Researcher: What surface does this small binder cover on its target, a bacterial protein with a uroporphyrinogen decarboxylase domain? These are the sequences.

Target: MMMSPESWRKSIGPQLERIFRYGKSQHLWVAYHSCGSIRDIIPDLIEMGLDVLNPIQGNCPGMDPSELKREFGKSISFMGGVDTQELLPLGSEQDIQREVDNLIGIMASGGGYILAASHTIPPETPLDNIFAMYRVARVNREMISDRAGDIRRRLSQQEVME

Starting binder: MLLARYEELSEAERRILRRIEREILEILRANAESGVRVGLENFLDGAVRRLATELGFSEERIERLLRIAREGLREFLARNFGRPMFFFDVH

Here is the predicted structure of the unmutated complex.
């Protein structure tokens, strides 16, 4: 964090809570993006009504994805985690799919994970790498539900209309 | 089309959006099978920028195409998947 948690609670927290509560009053899912080691304020964000935390920088102190999922996963959803600085622009498609499988295995258990890059995808990123990120290579059988068949049916009906 | 009404778009712009629409449908199909939710705006932004850059579009033209495509995606998602997300970014 660029400032102490106490300073954050005094100078940022109140205005942010007002924004969060406005979004929720409009019946929107509220997502908040903040980089770095923010573990200490996650309970504050949850109390303020946050629905989705973005991104998860697992290489930052206190931000291990498995620990965050275990501690906060019942209270908040997570989004992001696919690195935009090195992996997407420079990695192989196999490297990207391996990392996506890892994130899904950690964060998607029980629901509450939205697959995305941690930041804006750089324009130099090969198109095939962007596509590879979204190819879901592994399905956890415990995460597959009878609802998956229902969703697939709905999407097939939309595709026929096109 | 899913992403936008294309009445004011060039053929090159329509070709970009059609390519991306096909991929979005594949992503949604795969997501239904896996149960994993995906952030489609992040995908849309990256794919449009890359394809338009390859065709030599100016930054102004890319931003205009992105605004059109984002609106279409949000309407599609709201119609098919419930309430939209309010995304607040302090960085």
């Amino acid at each position: 964090m660029m400032m102490s948690p106490e300073s954050w609670r005094k100078s940022i927290g109140p205005q942010l809570e007002r924004i969060f509560r406005y979004g929720k009053s409009q019946h929107l899912w509220v997502a908040y993006h903040s980089c770095g080691s923010i573990r200490d304020i996650i309970p504050d964000l949850i109390e303020m009504g946050l629905d989705v935390l973005n991104p998860i920088q697992g290489n930052c102190p206190g931000m291990d994805p498995s620990e965050l999922k275990r501690e906060f996963g019942k209270s908040i959803s997570f989004m992001g985690g696919v690195d935009t600085q090195e992996l997407l622009p420079l990695g192989s498609e196999q490297d990207i799919q391996r990392e996506v499988d890892n994130l899904i295995g950690i964060m998607a258990s029980g629901g509450g994970y939205i697959l995305a890059a941690s930041h804006t995808i750089p324009p130099e990123t090969p198109l095939d790498n962007i596509f590879a990120m979204y190819r879901v290579a592994r399905v956890n059988r415990e995460m597959i539900s009878d609802r998956a068949g229902d969703i697939r049916r709905r999407l097939s009906q939309q595709e026929v209309m096109e | 089309m899913l992403l936008a009404r294309y009445e004011e778009l060039s053929e090159a712009e329509r070709r970009i959006l059609r390519r991306i629409e096909r991929e979005i449908l594949e992503i949604l199909r795969a997501n239904a099978e896996s149960g994993v939710r995906v952030g489609l705006e992040n995908f849309l932004d990256g794919a449009v920028r890359r394809l338009a850059t390859e065709l030599g579009f100016s930054e102004e033209r890319i931003e205009r195409l992105l605004r059109i495509a984002r609106e279409g995606l949000r309407e599609f998602l709201a119609r098919n998947f419930g309430r939209p997300m309010f995304f607040f970014d302090v960085h």

Modeller: The binder's helices cover a hydrophobic patch around target L127, I130, F131 and Y134. One binder loop bonds to the backbone of target L115, and its final strand pairs with the target strand from W29 to H33. All structures and outcomes here are computed predictions, plausible but untested by experiment.

Researcher: With that design as the reference, what does I27Y+G39Y+R50F do?

Modeller: It ranks worse. In the binder's first helix, Y27 only grazes target Y134, where isoleucine sat firmly. Loop residue Y39 keeps its backbone bonds and adds contact with target M79 and A116. In the second helix, F50 still lies against target T125 and L127 but cannot make arginine's hydrogen bond to the target E124 backbone. The lost contacts may outweigh the added ones.

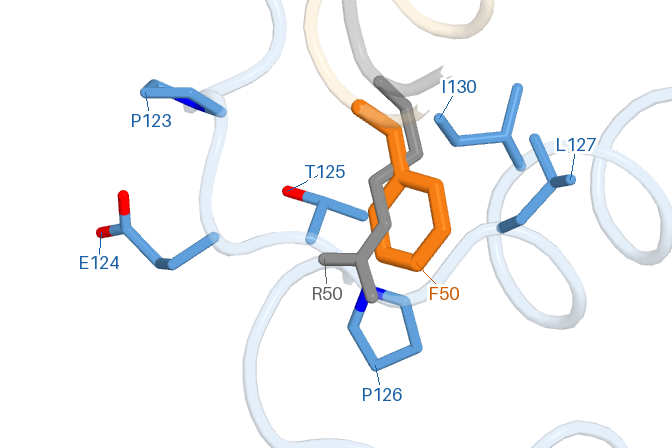
R50F near target E124, T125 and L127, with the old side chain gray, the new one orange and target residues blue. Each close-up shows one of several predicted models, with close polar atoms joined by dashes; the description keeps to bonds found in a majority of the models.

Researcher: And V36E+L51I+P84F?

Modeller: This is predicted to be very damaging, and the binder has no reliable placement. In the reference, binder V36 meets target I104, L51 meets target L127, and P84 rests on target L28 just before the strand. Putting charge at a hydrophobic contact or removing proline's rigidity could each be responsible.

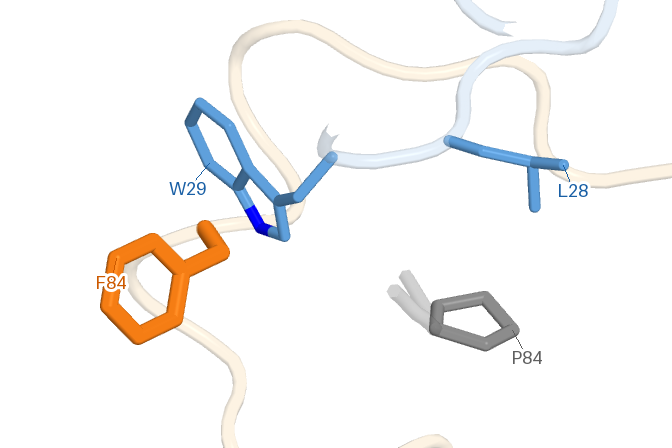
P84F beside target L28 and W29, with the variant overlaid on the earlier pose.

Researcher: How does T53H+D89S fare?

Modeller: It comes out ahead and becomes the reference. Binder H53, in the second helix, reaches target P123, whereas threonine had no stable partner. On the strand, S89 touches target H33 as aspartate did, without the charge. The binder also shifts, so neither edit can take the credit alone.

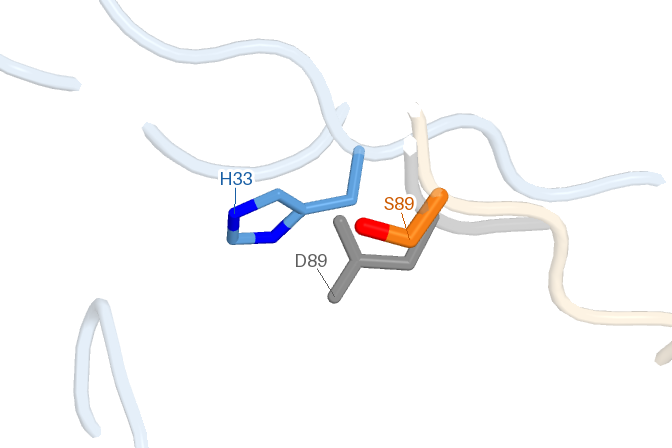
D89S next to target H33.

Researcher: What about A30E+R50E+F87Q?

Modeller: That is a much poorer predicted binder. Binder E30, in the first helix, gives up alanine's contact with target R138. E50 retains target L127 but loses the bond to the E124 backbone, as phenylalanine did, which suggests arginine's hydrogen-bond donors are useful here. Strand residue Q87 bonds to target N54 but leaves M79, and the binder moves.

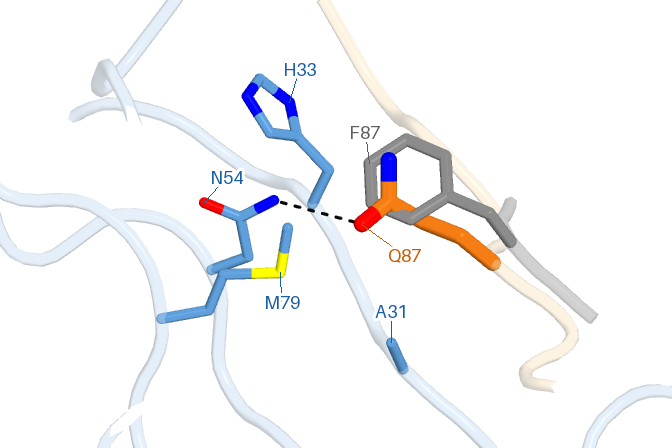
F87Q among target A31, H33, N54 and M79.

Researcher: Does E33Y+F43Y+R83I change the ranking?

Modeller: It ranks far worse, with no dependable complex predicted. Binder E33, in the first helix, had a salt bridge with target R141. Loop residue R83 bonded to the backbone of target H27 and L28, which an isoleucine side chain cannot do. F43, in the second helix, sat against target I130, F131 and Y134, where an added hydroxyl may fit badly.

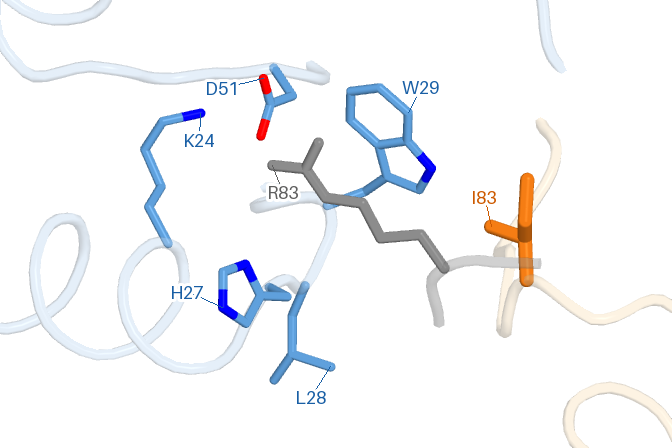
R83I overlaid on the earlier pose, near target K24, H27, L28 and W29.

Researcher: What happens with G46A+A47V in the second helix?

Modeller: The pair comes out behind. Binder A46 now presses against target I121 and I130, and V47 against target L127, where the smaller residues made only glancing contact. The contacts alone don't explain the decline, though extra bulk may keep the helix from settling.

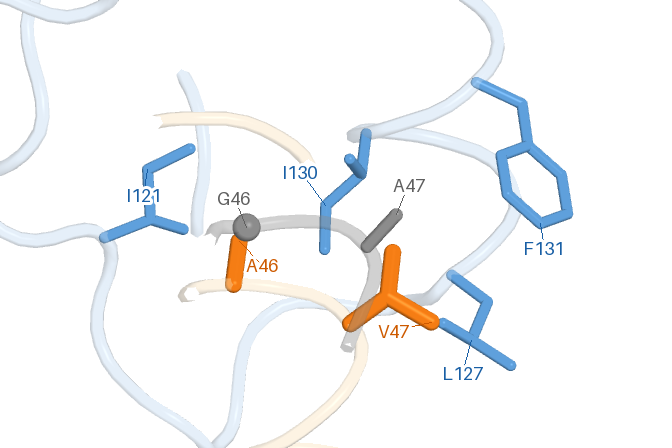
G46A and A47V facing target I121, L127, I130 and F131.

Researcher: And A30L+A32R+N42Q?

Modeller: These edits are predicted to be advantageous and are carried forward. In the second helix, the longer binder Q42 keeps asparagine's hydrogen bonds to target A117 and Y134, and also reaches the H119 backbone and I121. In the first helix, L30 lies against target R135 instead of R138, while R32 just brushes target R141. The amide's reach may help, but this step doesn't isolate it.

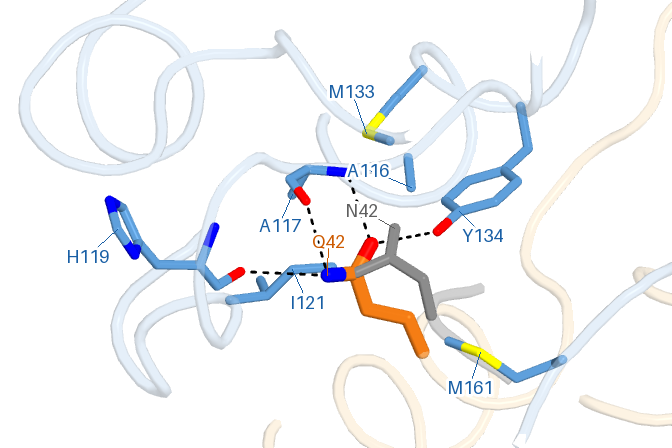
N42Q among target A116, A117, H119, I121 and Y134.

Researcher: What does E33K+G39D give?

Modeller: A better predicted binder, which becomes the reference. Binder D39 keeps the loop's backbone pairing with target L115 and adds contact with M79, though its backbone bond to target Y134 goes. Binder Q42 regains target A116. E33 had become marginal at target R141, and K33 sits near the like-charged target R138, so the contacts offer no clear reason for the gain.

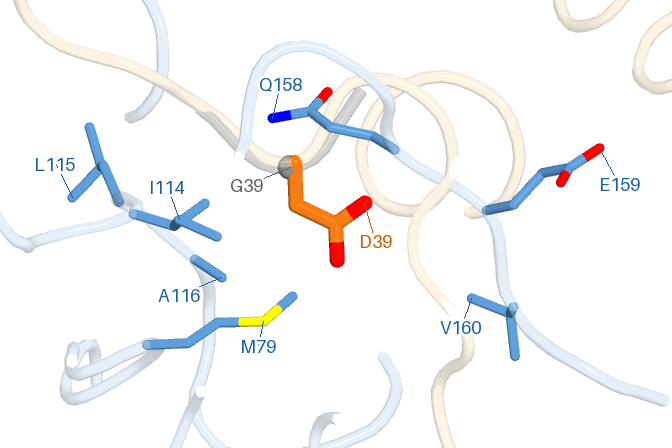
G39D beside target M79, I114, L115 and A116.

Researcher: How about R37A+L77E+F87E?

Modeller: It is predicted to be tolerated, ranking about level, so the reference stays. Binder A37 preserves the loop's bond to target L115, which needs only backbone. E77, in the third helix, skims target R152 where leucine had no steady partner. E87 keeps phenylalanine's contact with target A31, touches H33 and hydrogen-bonds to N54, with the binder somewhat repositioned.

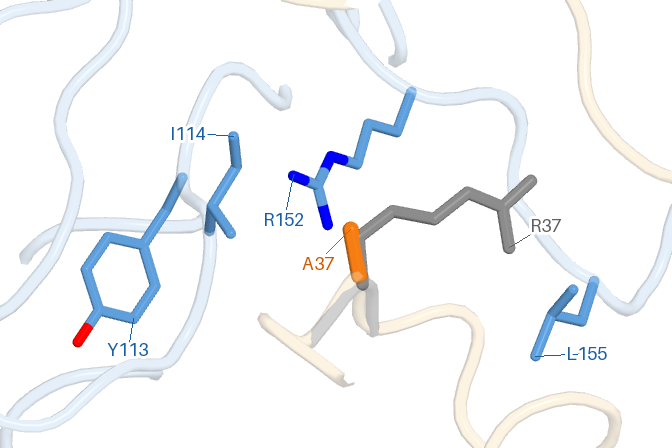
R37A near target Y113, I114, R152 and L155.

Researcher: And G46M+R70E+R74K?

Modeller: That falls far behind in the prediction. Binder positions 70 and 74, in the third helix, have no lasting target contact before or after. M46 pushes in among target I121, I130 and Y134, and the binder shifts: Q42 leaves target I121, and R50 loses its bond to target E124. Together with the alanine result, this suggests little room at position 46.

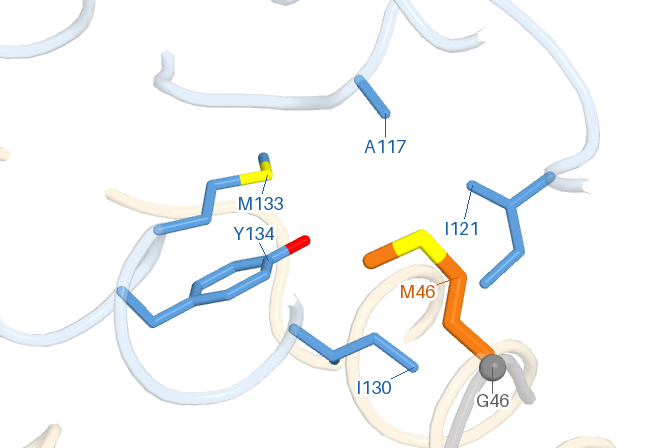
G46M facing target A117, I121, I130 and Y134.

Researcher: What is the outcome of E26Q+A47I+F88K?

Modeller: It ranks much worse. On the binder's strand, F88 nestled against target L16, I19 and Y32. Lysine loses those contacts and the backbone bond to target H33, plausibly because its charge suits that hydrophobic site poorly. I47 adds bulk against target L127, I130 and F131. In the first helix, Q26 loses a faint contact with target R135, and binder E23 and L30 also part from that arginine.

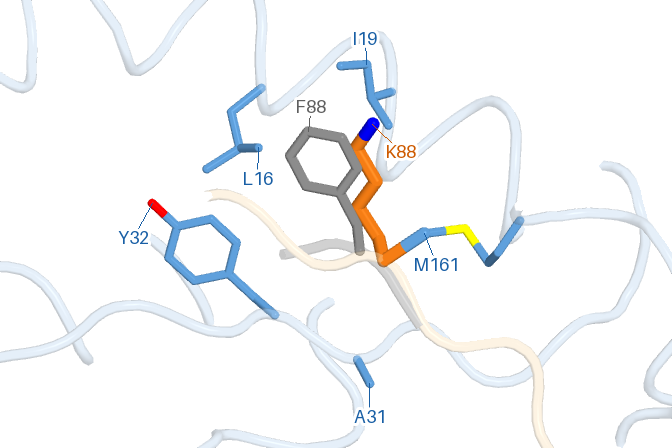
F88K near target L16, I19, A31, Y32 and M161.

Researcher: What about L77E+F81Y+F87E?

Modeller: This one ranks better and is the new reference. The binder shifts and engages the target's C-terminal segment. Binder E77 and loop residue Y81, previously making little or no contact, both lie against target R152 with hydrogen bonds involving backbone. E87 bonds to target N54 and forms a salt bridge with R154, and binder M85 pairs with the target L155 backbone.

Acidic residues suit this arginine-rich stretch. Both glutamates also appeared in the level-ranking step, so the difference may come from adding Y81, keeping R37, or both.

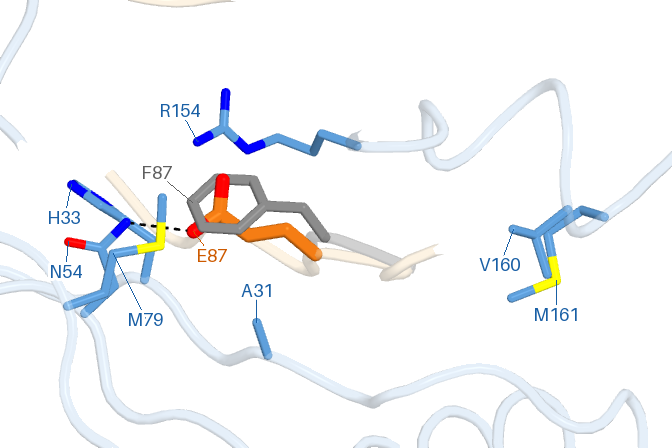
F87E among target A31, H33, N54 and R154.

Researcher: And S34T+F76H+F88I?

Modeller: It comes out roughly even, and the reference is unchanged. Binder I88 holds target L16 and I19 and the strand's backbone bonds, trading Y32 and Q157 for F20. Set against lysine, this suggests hydrophobic character matters more here than a ring. T34, ending the first helix, sits closer against target V136 to R138 than serine did, while third-helix position 76 stays out of contact.

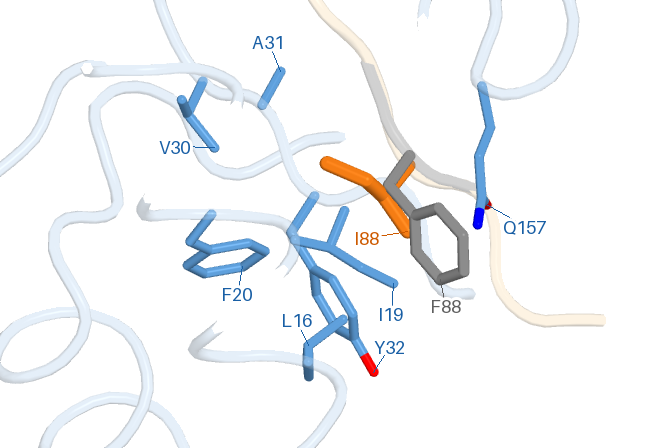
F88I beside target L16, I19, F20 and Y32.

Researcher: How does E77I+Y81M compare?

Modeller: It is a poorer predicted binder. Neither new binder residue holds the target, so their contacts with target R152 and R153 vanish. Binder G82 also loses its bond to R152, and binder R74 its salt bridge with target E159. The glutamate and tyrosine appear to help secure this segment, though their shares can't be separated.

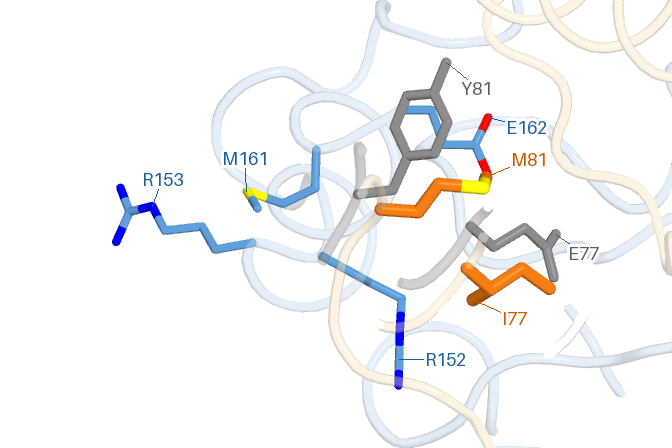
E77I and Y81M near target R152 and R153.

Researcher: What follows from K33L+F43E+N80F?

Modeller: The prediction is severely damaging, with no trustworthy binding position. Binder K33 had no steady target contact, and loop residue N80 only brushed target R152. F43E is the likeliest cause, since it puts a charge where the ring met target I130, F131 and Y134.

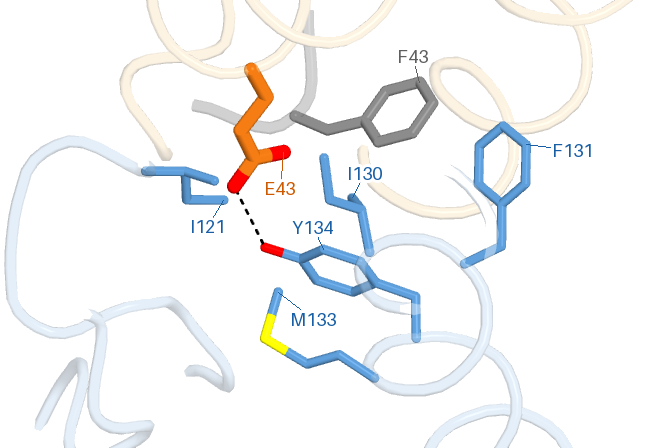
F43E facing target I121, I130, F131 and Y134.

Researcher: And F43R+E77Q+R79A?

Modeller: It ranks far worse, and the complex is too uncertain to read contacts from. In the binder's third helix, Q77 removes a charge beside target R152 and R153, while R79 had been peripheral. R43 brings positive charge to the hydrophobic patch. Every replacement of F43 accompanies a loss of reliable placement, which points to that ring, though other edits always came with it.

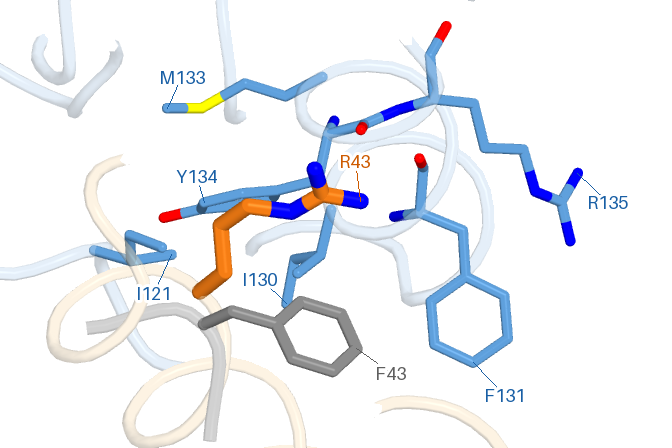
F43R overlaid on the earlier pose, near target I130, F131, Y134 and R135.

Researcher: Which design ranks best overall?

Modeller: The one carrying A30L+A32R+E33K+G39D+N42Q+T53H+L77E+F81Y+F87E+D89S. It ranks far better than the start, and its interface is predicted with confidence.

Final binder: MLLARYEELSEAERRILRRIEREILEILRLNRKSGVRVDLEQFLDGAVRRLAHELGFSEERIERLLRIAREGLREFEARNYGRPMFEFSVH

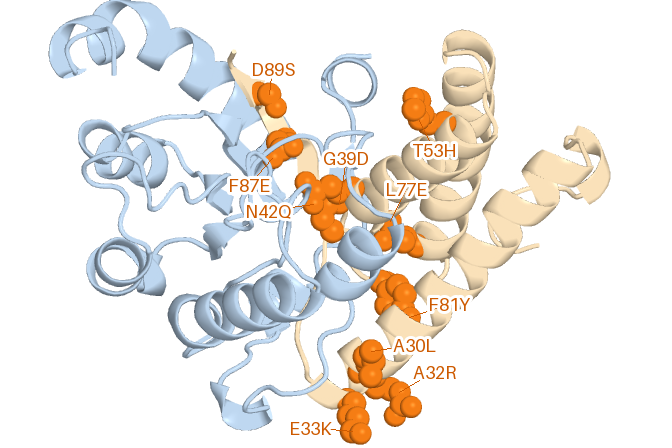
The final complex, with the target pale blue, the binder pale orange and side chains that differ from the start as orange spheres.

Researcher: What does this target want from a binder?

Modeller: The predictions favor hydrophobic anchors: binder F43 against target I130, F131 and Y134, supported by I27, V38 and L51, and phenylalanine or isoleucine at 88 against target L16 and I19. They favor backbone pairing from the binder's strand to target W29 through H33, and from its loop to target L115.

Around those anchors, the best design uses binder Q42 and R50 to hydrogen-bond to the target's backbone. Binder D39 and E87 form salt bridges with target R154, while E77 and Y81 hold target R152.

Since these edits came in groups, each preference is an inference. The predictions argue against charge at binder 43 or 88, tyrosine at 43, extra bulk at 46 and 47, replacing R50, and exchanging E77 and Y81 for nonpolar residues.